A proline lodged in a helix, among leucines and charged side chains, marks the site explored here on the DUF3310 domain-containing protein from Caudoviricetes. The binder is a nanobody, numbered sequentially along its chain rather than by an antibody scheme. Every structure and every effect on binding is computed, not measured.

Target sequence: MTHDPVNHPDHYTSHPSGVECIEITRWLSFDVGNAVKYVWRAGLKEATEPAEDLGKARFYLLDMLGKLPSRNISPPPREAKHLLVRVITAESEQYGEDHPRVWFYRFIRDGMYPQALKELDEMLEDLGIGLEL

Starting nanobody: EVQLVESGGGLVQPGGSLRLSCTASGMISNIYLMGWYRQAPGNQRELAATIYSGGSTNYADSVKGRFTISRDKNTVYLQMNSLKPEDTAVYYCHLEDFPGRTTLNEYWGQGTQVTVSS

The predicted pose of the binder on its target:
Amino acid sequence: MTHDPVNHPDHYTSHPSGVECIEITRWLSFDVGNAVKYVWRAGLKEATEPAEDLGKARFYLLDMLGKLPSRNISPPPREAKHLLVRVITAESEQYGEDHPRVWFYRFIRDGMYPQALKELDEMLEDLGIGLEL
Amino acid sequence: EVQLVESGGGLVQPGGSLRLSCTASGMISNIYLMGWYRQAPGNQRELAATIYSGGSTNYADSVKGRFTISRDKNTVYLQMNSLKPEDTAVYYCHLEDFPGRTTLNEYWGQGTQVTVSS
């Protein structure tokens, strides 16, 4: 068995920022937290199916945005925003400042969830998934 | 400035069909999505269907298989088949325009009434 999802989930082993995913997602709503979790997982070195994880992230953002107009959705609290800044810095060093992963985290930090969804769609398109623009 | 003009609402019997249309006019830079939300009395506005610039779609579970969204340039259509009394609502056209990476312009139509009753 290549990994143990209960005891040693590969998608949580390390992030270049030194932040753990749970430190951020515990402050977020269910849908936003899961979207962040799956974008996080898709970016780890150990990721085996990043397209599947990005698809799951997309499902959660669509679930949230389908319930409420985008302007009625609360931004993350200060506790999550502070940690997201560290994540954004590390992601920018790894992927470059204009990469869709970096912009996804910026938009999550700022509560700009429709924009985060658009960046997620760009990530899926980069992997050749059937979201045509 | 962008305006959304809806048409096609009305009164229909259960099991019937209606086709909504919505045309966007004005200065539109880069349409990301167009779609339909609906609001029954006493309820929050909720998604019915959305179509994205790449052609992918998203439907509420309650309408899946009965409603079909399509788009031709700046006009979005909602074909509503097998209508039920529960579909009675004001249907609002929705458009998101992304003229820049950080800028979202969101537009809503005035709404069109759909009533499903005998």

Each mutant is made from, and compared with, the parent sequence, meaning the best design so far.

F98W enlarges a CDR3 ring that rests on target P114, Q115 and K118. Is predicted binding stronger or weaker?

Result: Much weaker. The mutant cannot be placed reliably, so its contacts are unknown. Tryptophan may be too bulky here.

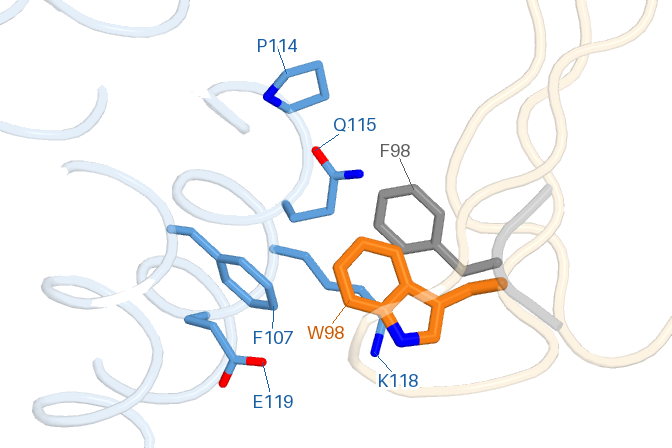
F98W near target P114, Q115 and K118, with the old side chain gray, the new one orange and target residues blue. Only one of the repeated predictions is pictured each time, with dashes for its possible hydrogen bonds; the text follows the consensus of the predictions, so the two can differ.

Y32F removes the hydroxyl from a CDR1 tyrosine that lies against target K118 and hydrogen-bonds to D121. How would you describe the predicted impact on binding?

Result: Positive, and Y32F is kept. The ring moves onto target P114 and L117, a nonpolar surface that probably suits phenylalanine. As the pose shifts, binder Y37 and L47 lose their bonds to the target backbone, while binder N58 gains one.

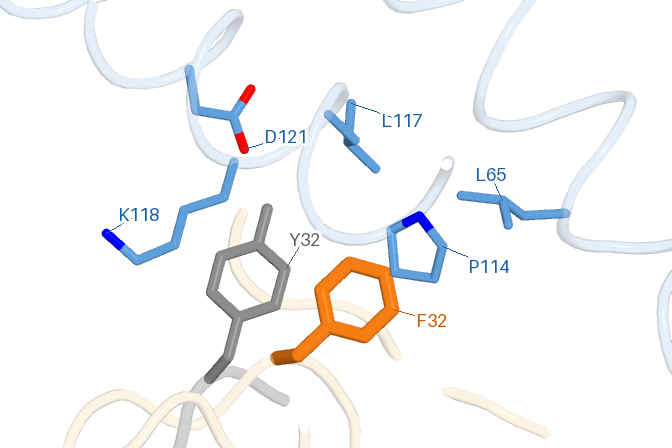
Y32F with target P114, L117, K118 and D121.

E96W puts a large aromatic in place of a CDR3 glutamate with no lasting target contact. Does modelled binding drop?

Result: No, it climbs, and E96W joins the parent sequence. W96 covers target L65 and P114, likely burying hydrophobic surface. The pose shifts again, and binder F32 trades target P114 for K118 and D121.

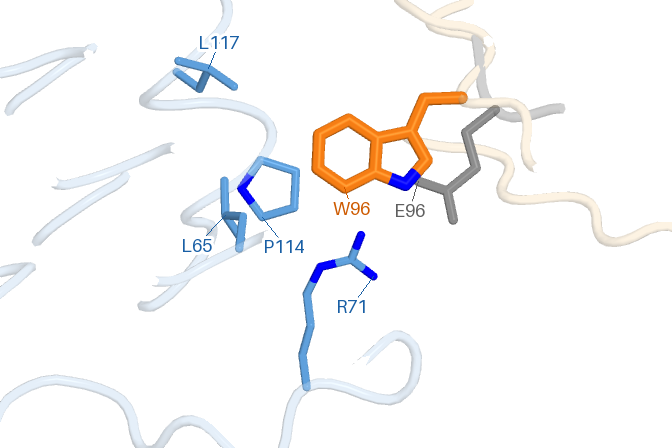
E96W with target L65, P114 and L117.

T102E changes a CDR3 threonine that sits against target W103 and F107 and hydrogen-bonds through its backbone to Q115. Does this affect predicted binding?

Result: It doesn't appear to, and the parent sequence stands. Glutamate keeps the same contacts, suggesting that they do not require threonine.

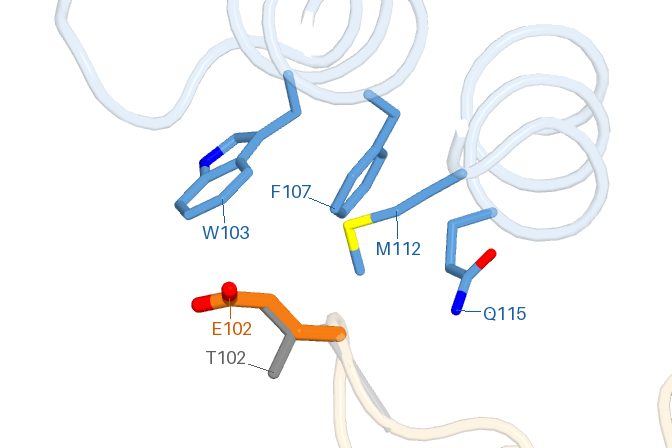
T102E with target W103, F107 and Q115.

L33M/G54S/T102E/L104V spans all three CDRs. Binder L33 has no steady partner, G54 grazes target L131 and E132, T102 meets target W103, F107 and Q115, and L104 leans on target P114. Should we expect stronger or weaker binding?

Result: Stronger in the prediction, and all four mutations carry forward. S54 settles on target L131, V104 on target Q115, and binder Y52 on target L117. M33 still lacks a partner, and E102 preserves the old contacts. Closer packing may help, but no single mutation can take the credit.

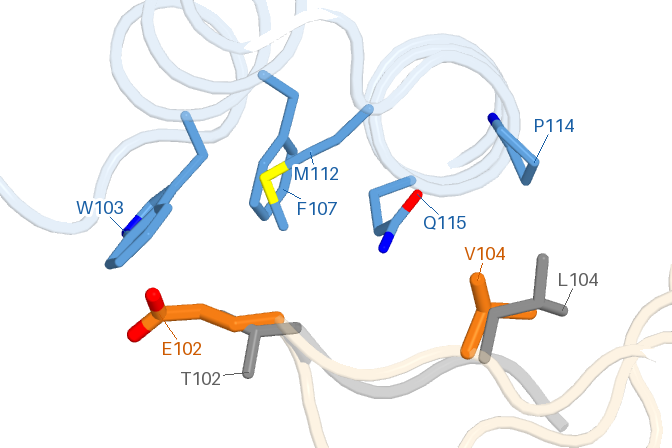
T102E and L104V with target W103, F107, P114 and Q115.

F98L replaces the CDR3 ring on target P114, Q115 and K118 with a branched side chain. What is the likely impact on binding?

Result: Strongly negative, as modelled. L98 holds only K118, and a new hydrogen bond from binder S54 to target R58 does not compensate. Since tryptophan also fares poorly, phenylalanine's size and shape seem to matter.

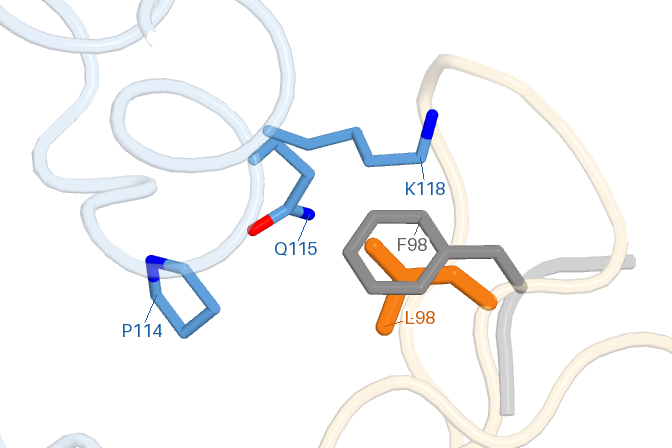
F98L with target P114, Q115 and K118.

E106Q neutralizes a CDR3 glutamate that hydrogen-bonds to target S70. Does predicted binding fall?

Result: No, it holds steady, and the parent sequence is unchanged. Q106 loses the bond and only brushes target P114, so that bond probably contributes little.

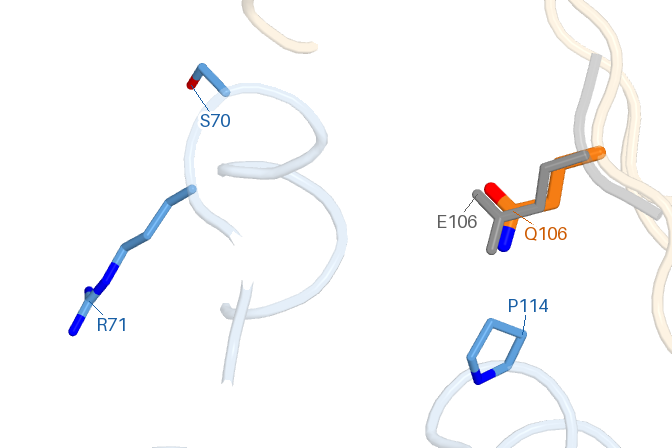
E106Q with target S70, R71 and P114.

R101K alters a CDR3 arginine that lies on target W103, forms a salt bridge with E119 and hydrogen-bonds to the backbone of target D98. Does the swap affect binding?

Result: It seems to: predicted binding weakens. Lysine keeps W103 and E119 and adds target F107, but loses the backbone bond. Arginine's broad guanidinium group may be better at reaching both polar partners.

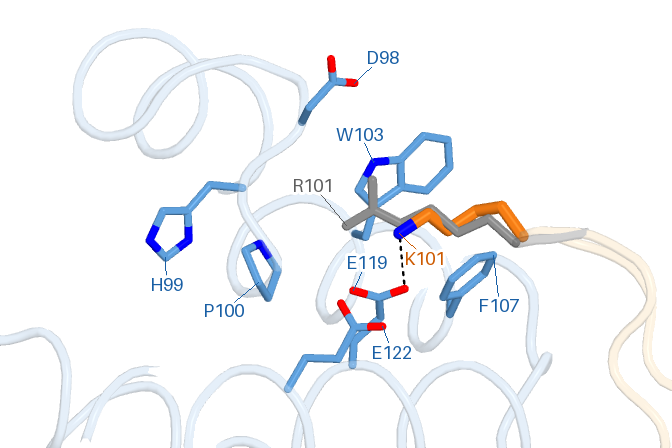
R101K with target D98, W103, F107 and E119.

N30L/S54D/F98L/T103L changes N30 in CDR1 and T103 in CDR3, which skim target K118 and Q115 respectively. It also replaces S54, on target L131, and F98, on target P114, Q115 and K118. Is computed binding stronger or weaker?

Result: Far weaker. D54 forms a salt bridge with target R58, while L98 touches target P114 and bonds through its backbone to K118. L30 and L103 make little contact. The pose shifts and binder F32 loses its packing. F98L, harmful alone, plausibly explains part of the decline.

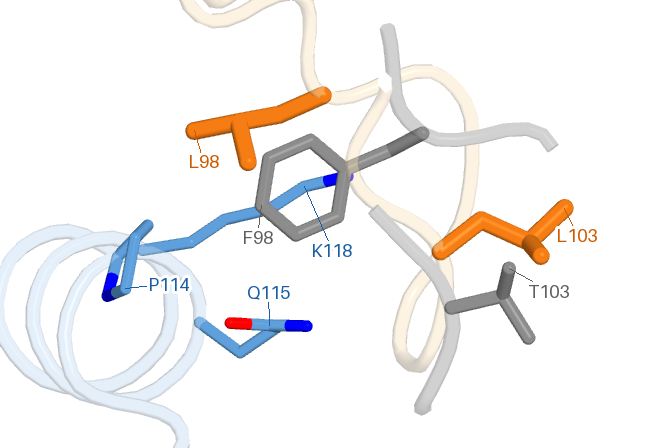
F98L and T103L with target P114, Q115 and K118.

E102P places proline in CDR3, where glutamate contacts target W103 and F107 and makes a backbone hydrogen bond to Q115. How would you rate the effect on predicted binding?

Result: Sharply negative. Only the F107 contact survives. Unlike threonine and glutamate, proline has no backbone NH to donate and restricts the loop's shape, either of which could explain the loss.

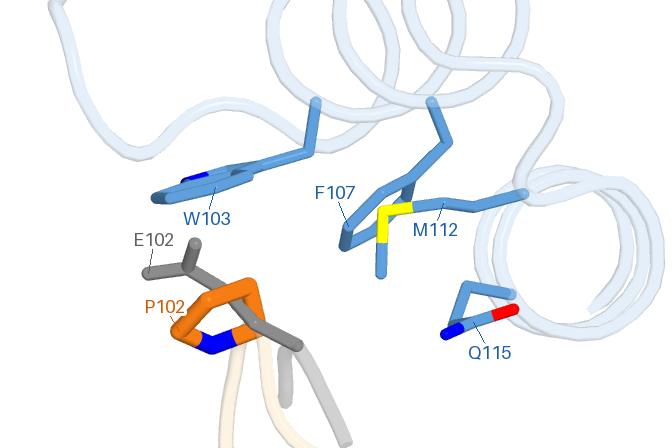
E102P with target W103, F107 and Q115.

W96F shrinks the CDR3 aromatic that now spans target L65, P114 and L117. Does modelled binding drop?

Result: Yes, steeply. F96 reaches P114 but neither leucine, suggesting that this patch needs tryptophan's larger surface.

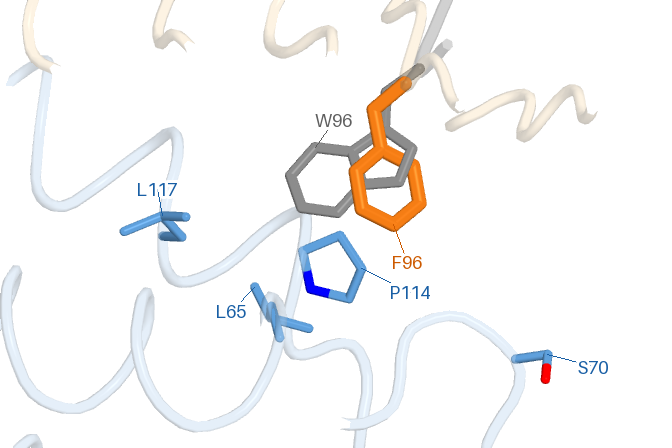
W96F with target L65, P114 and L117.

F32L exchanges the CDR1 ring against target L117, K118 and D121 for leucine. Does that make a difference to binding?

Result: Apparently so: predicted binding weakens greatly. L32 retains only K118. A flat ring probably spans this stretch of helix better than a shorter, branched chain.

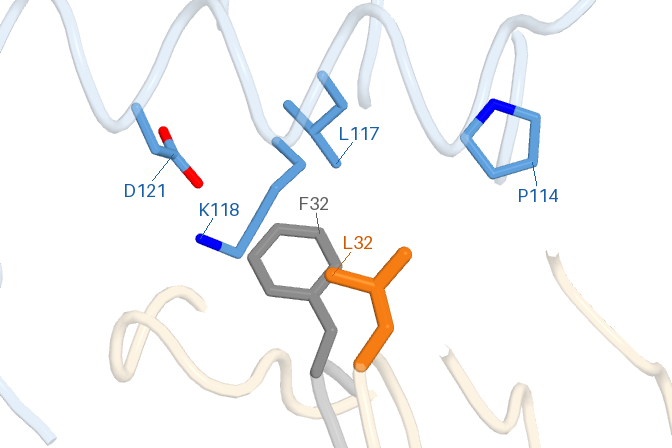
F32L with target L117, K118 and D121.

S56D/W96F/F98M/E106G changes S56 in CDR2 and E106, which hydrogen-bond to target R58 and S70 respectively, along with the two CDR3 aromatics on target P114. Which word fits the predicted binding, stronger or weaker?

Result: Weaker, by a wide margin. D56 lies near the like charge of target D121, F96 misses target L117, M98 misses target P114, and G106 has no steady partner. Binder Y52 also loses its packing. Repulsion may add to the cost already seen for W96F, though the shares cannot be separated.

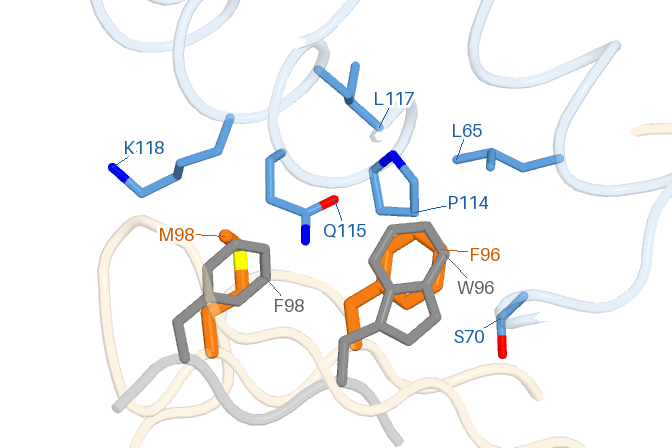
W96F and F98M with target L65, P114, Q115, L117 and K118.

E106A trims the glutamate bonded to target S70 down to a methyl side chain. What impact on binding would you expect?

Result: Negligible in the prediction, so the parent sequence stays. A106 makes no lasting contact, while framework Y37 and Q44 pick up target P69 and S70. As with glutamine, the hydrogen bond looks dispensable.

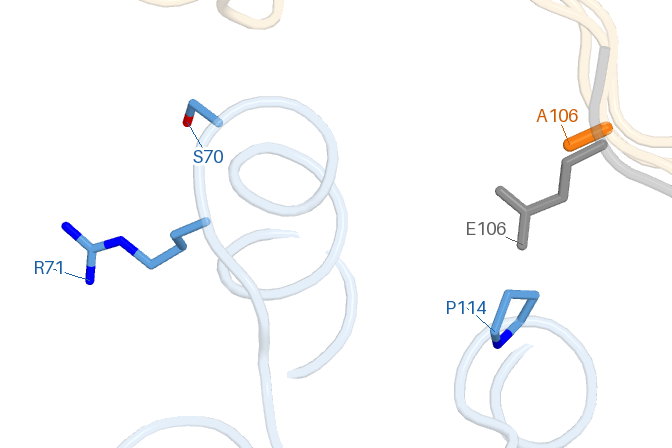
E106A with target S70, R71 and P114.

F32L/T57S/N58D/R101Y replaces F32, on target L117, K118 and D121, and R101, on target D98, W103 and E119. In CDR2, T57 has no steady partner and N58 rests on target L62. Does computed binding decline?

Result: Yes, severely. No dependable pose emerges, so contacts cannot explain the outcome. F32L is damaging alone, and losing arginine's charge may compound it.

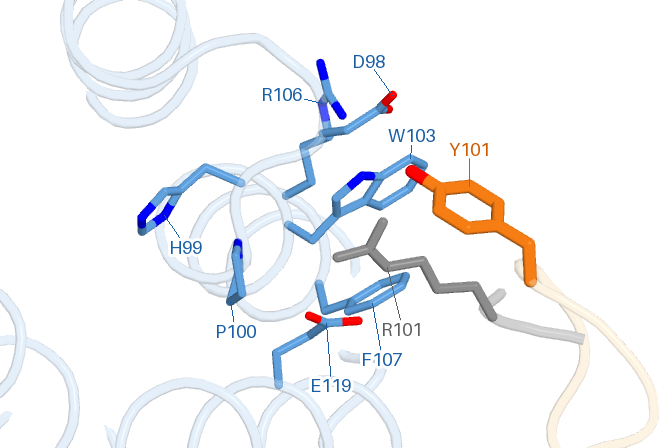
R101Y, with the mutant laid onto the parent's pose, near target D98, W103 and E119.

The best design overall is Y32F/L33M/G54S/E96W/T102E/L104V, predicted to bind far better than the starting nanobody, with a confidently modelled interface.

Final sequence: EVQLVESGGGLVQPGGSLRLSCTASGMISNIFMMGWYRQAPGNQRELAATIYSSGSTNYADSVKGRFTISRDKNTVYLQMNSLKPEDTAVYYCHLWDFPGRETVNEYWGQGTQVTVSS

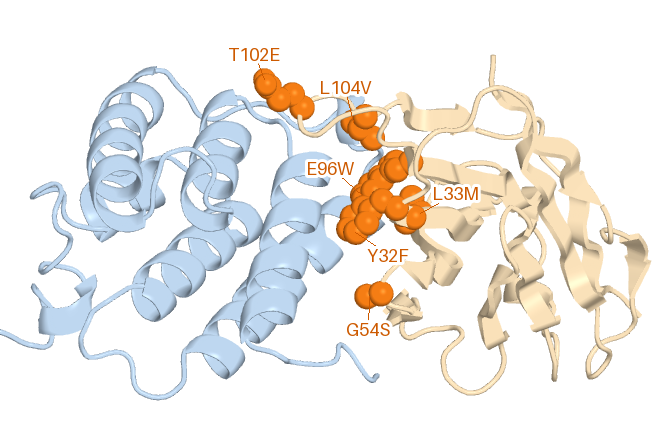
The whole final complex, target pale blue and binder pale orange, with side chains that differ from the start as orange spheres.

The predictions favor a binder that sets aromatic side chains around target P114, L117 and K118: tryptophan at 96, wide enough to reach target L65, and phenylalanine at 32 and 98. Near target W103, they favor arginine at 101, pairing with target E119 and the D98 backbone. At 102 they accept threonine or glutamate, either of which keeps the backbone bond to target Q115.

Binder M33, S54 and V104 are supported only as part of a combined change, and position 106 tolerates glutamate, glutamine or alanine. The modelled results argue against leucine at 32 or 98, tryptophan at 98, a smaller ring at 96, lysine at 101 and proline at 102.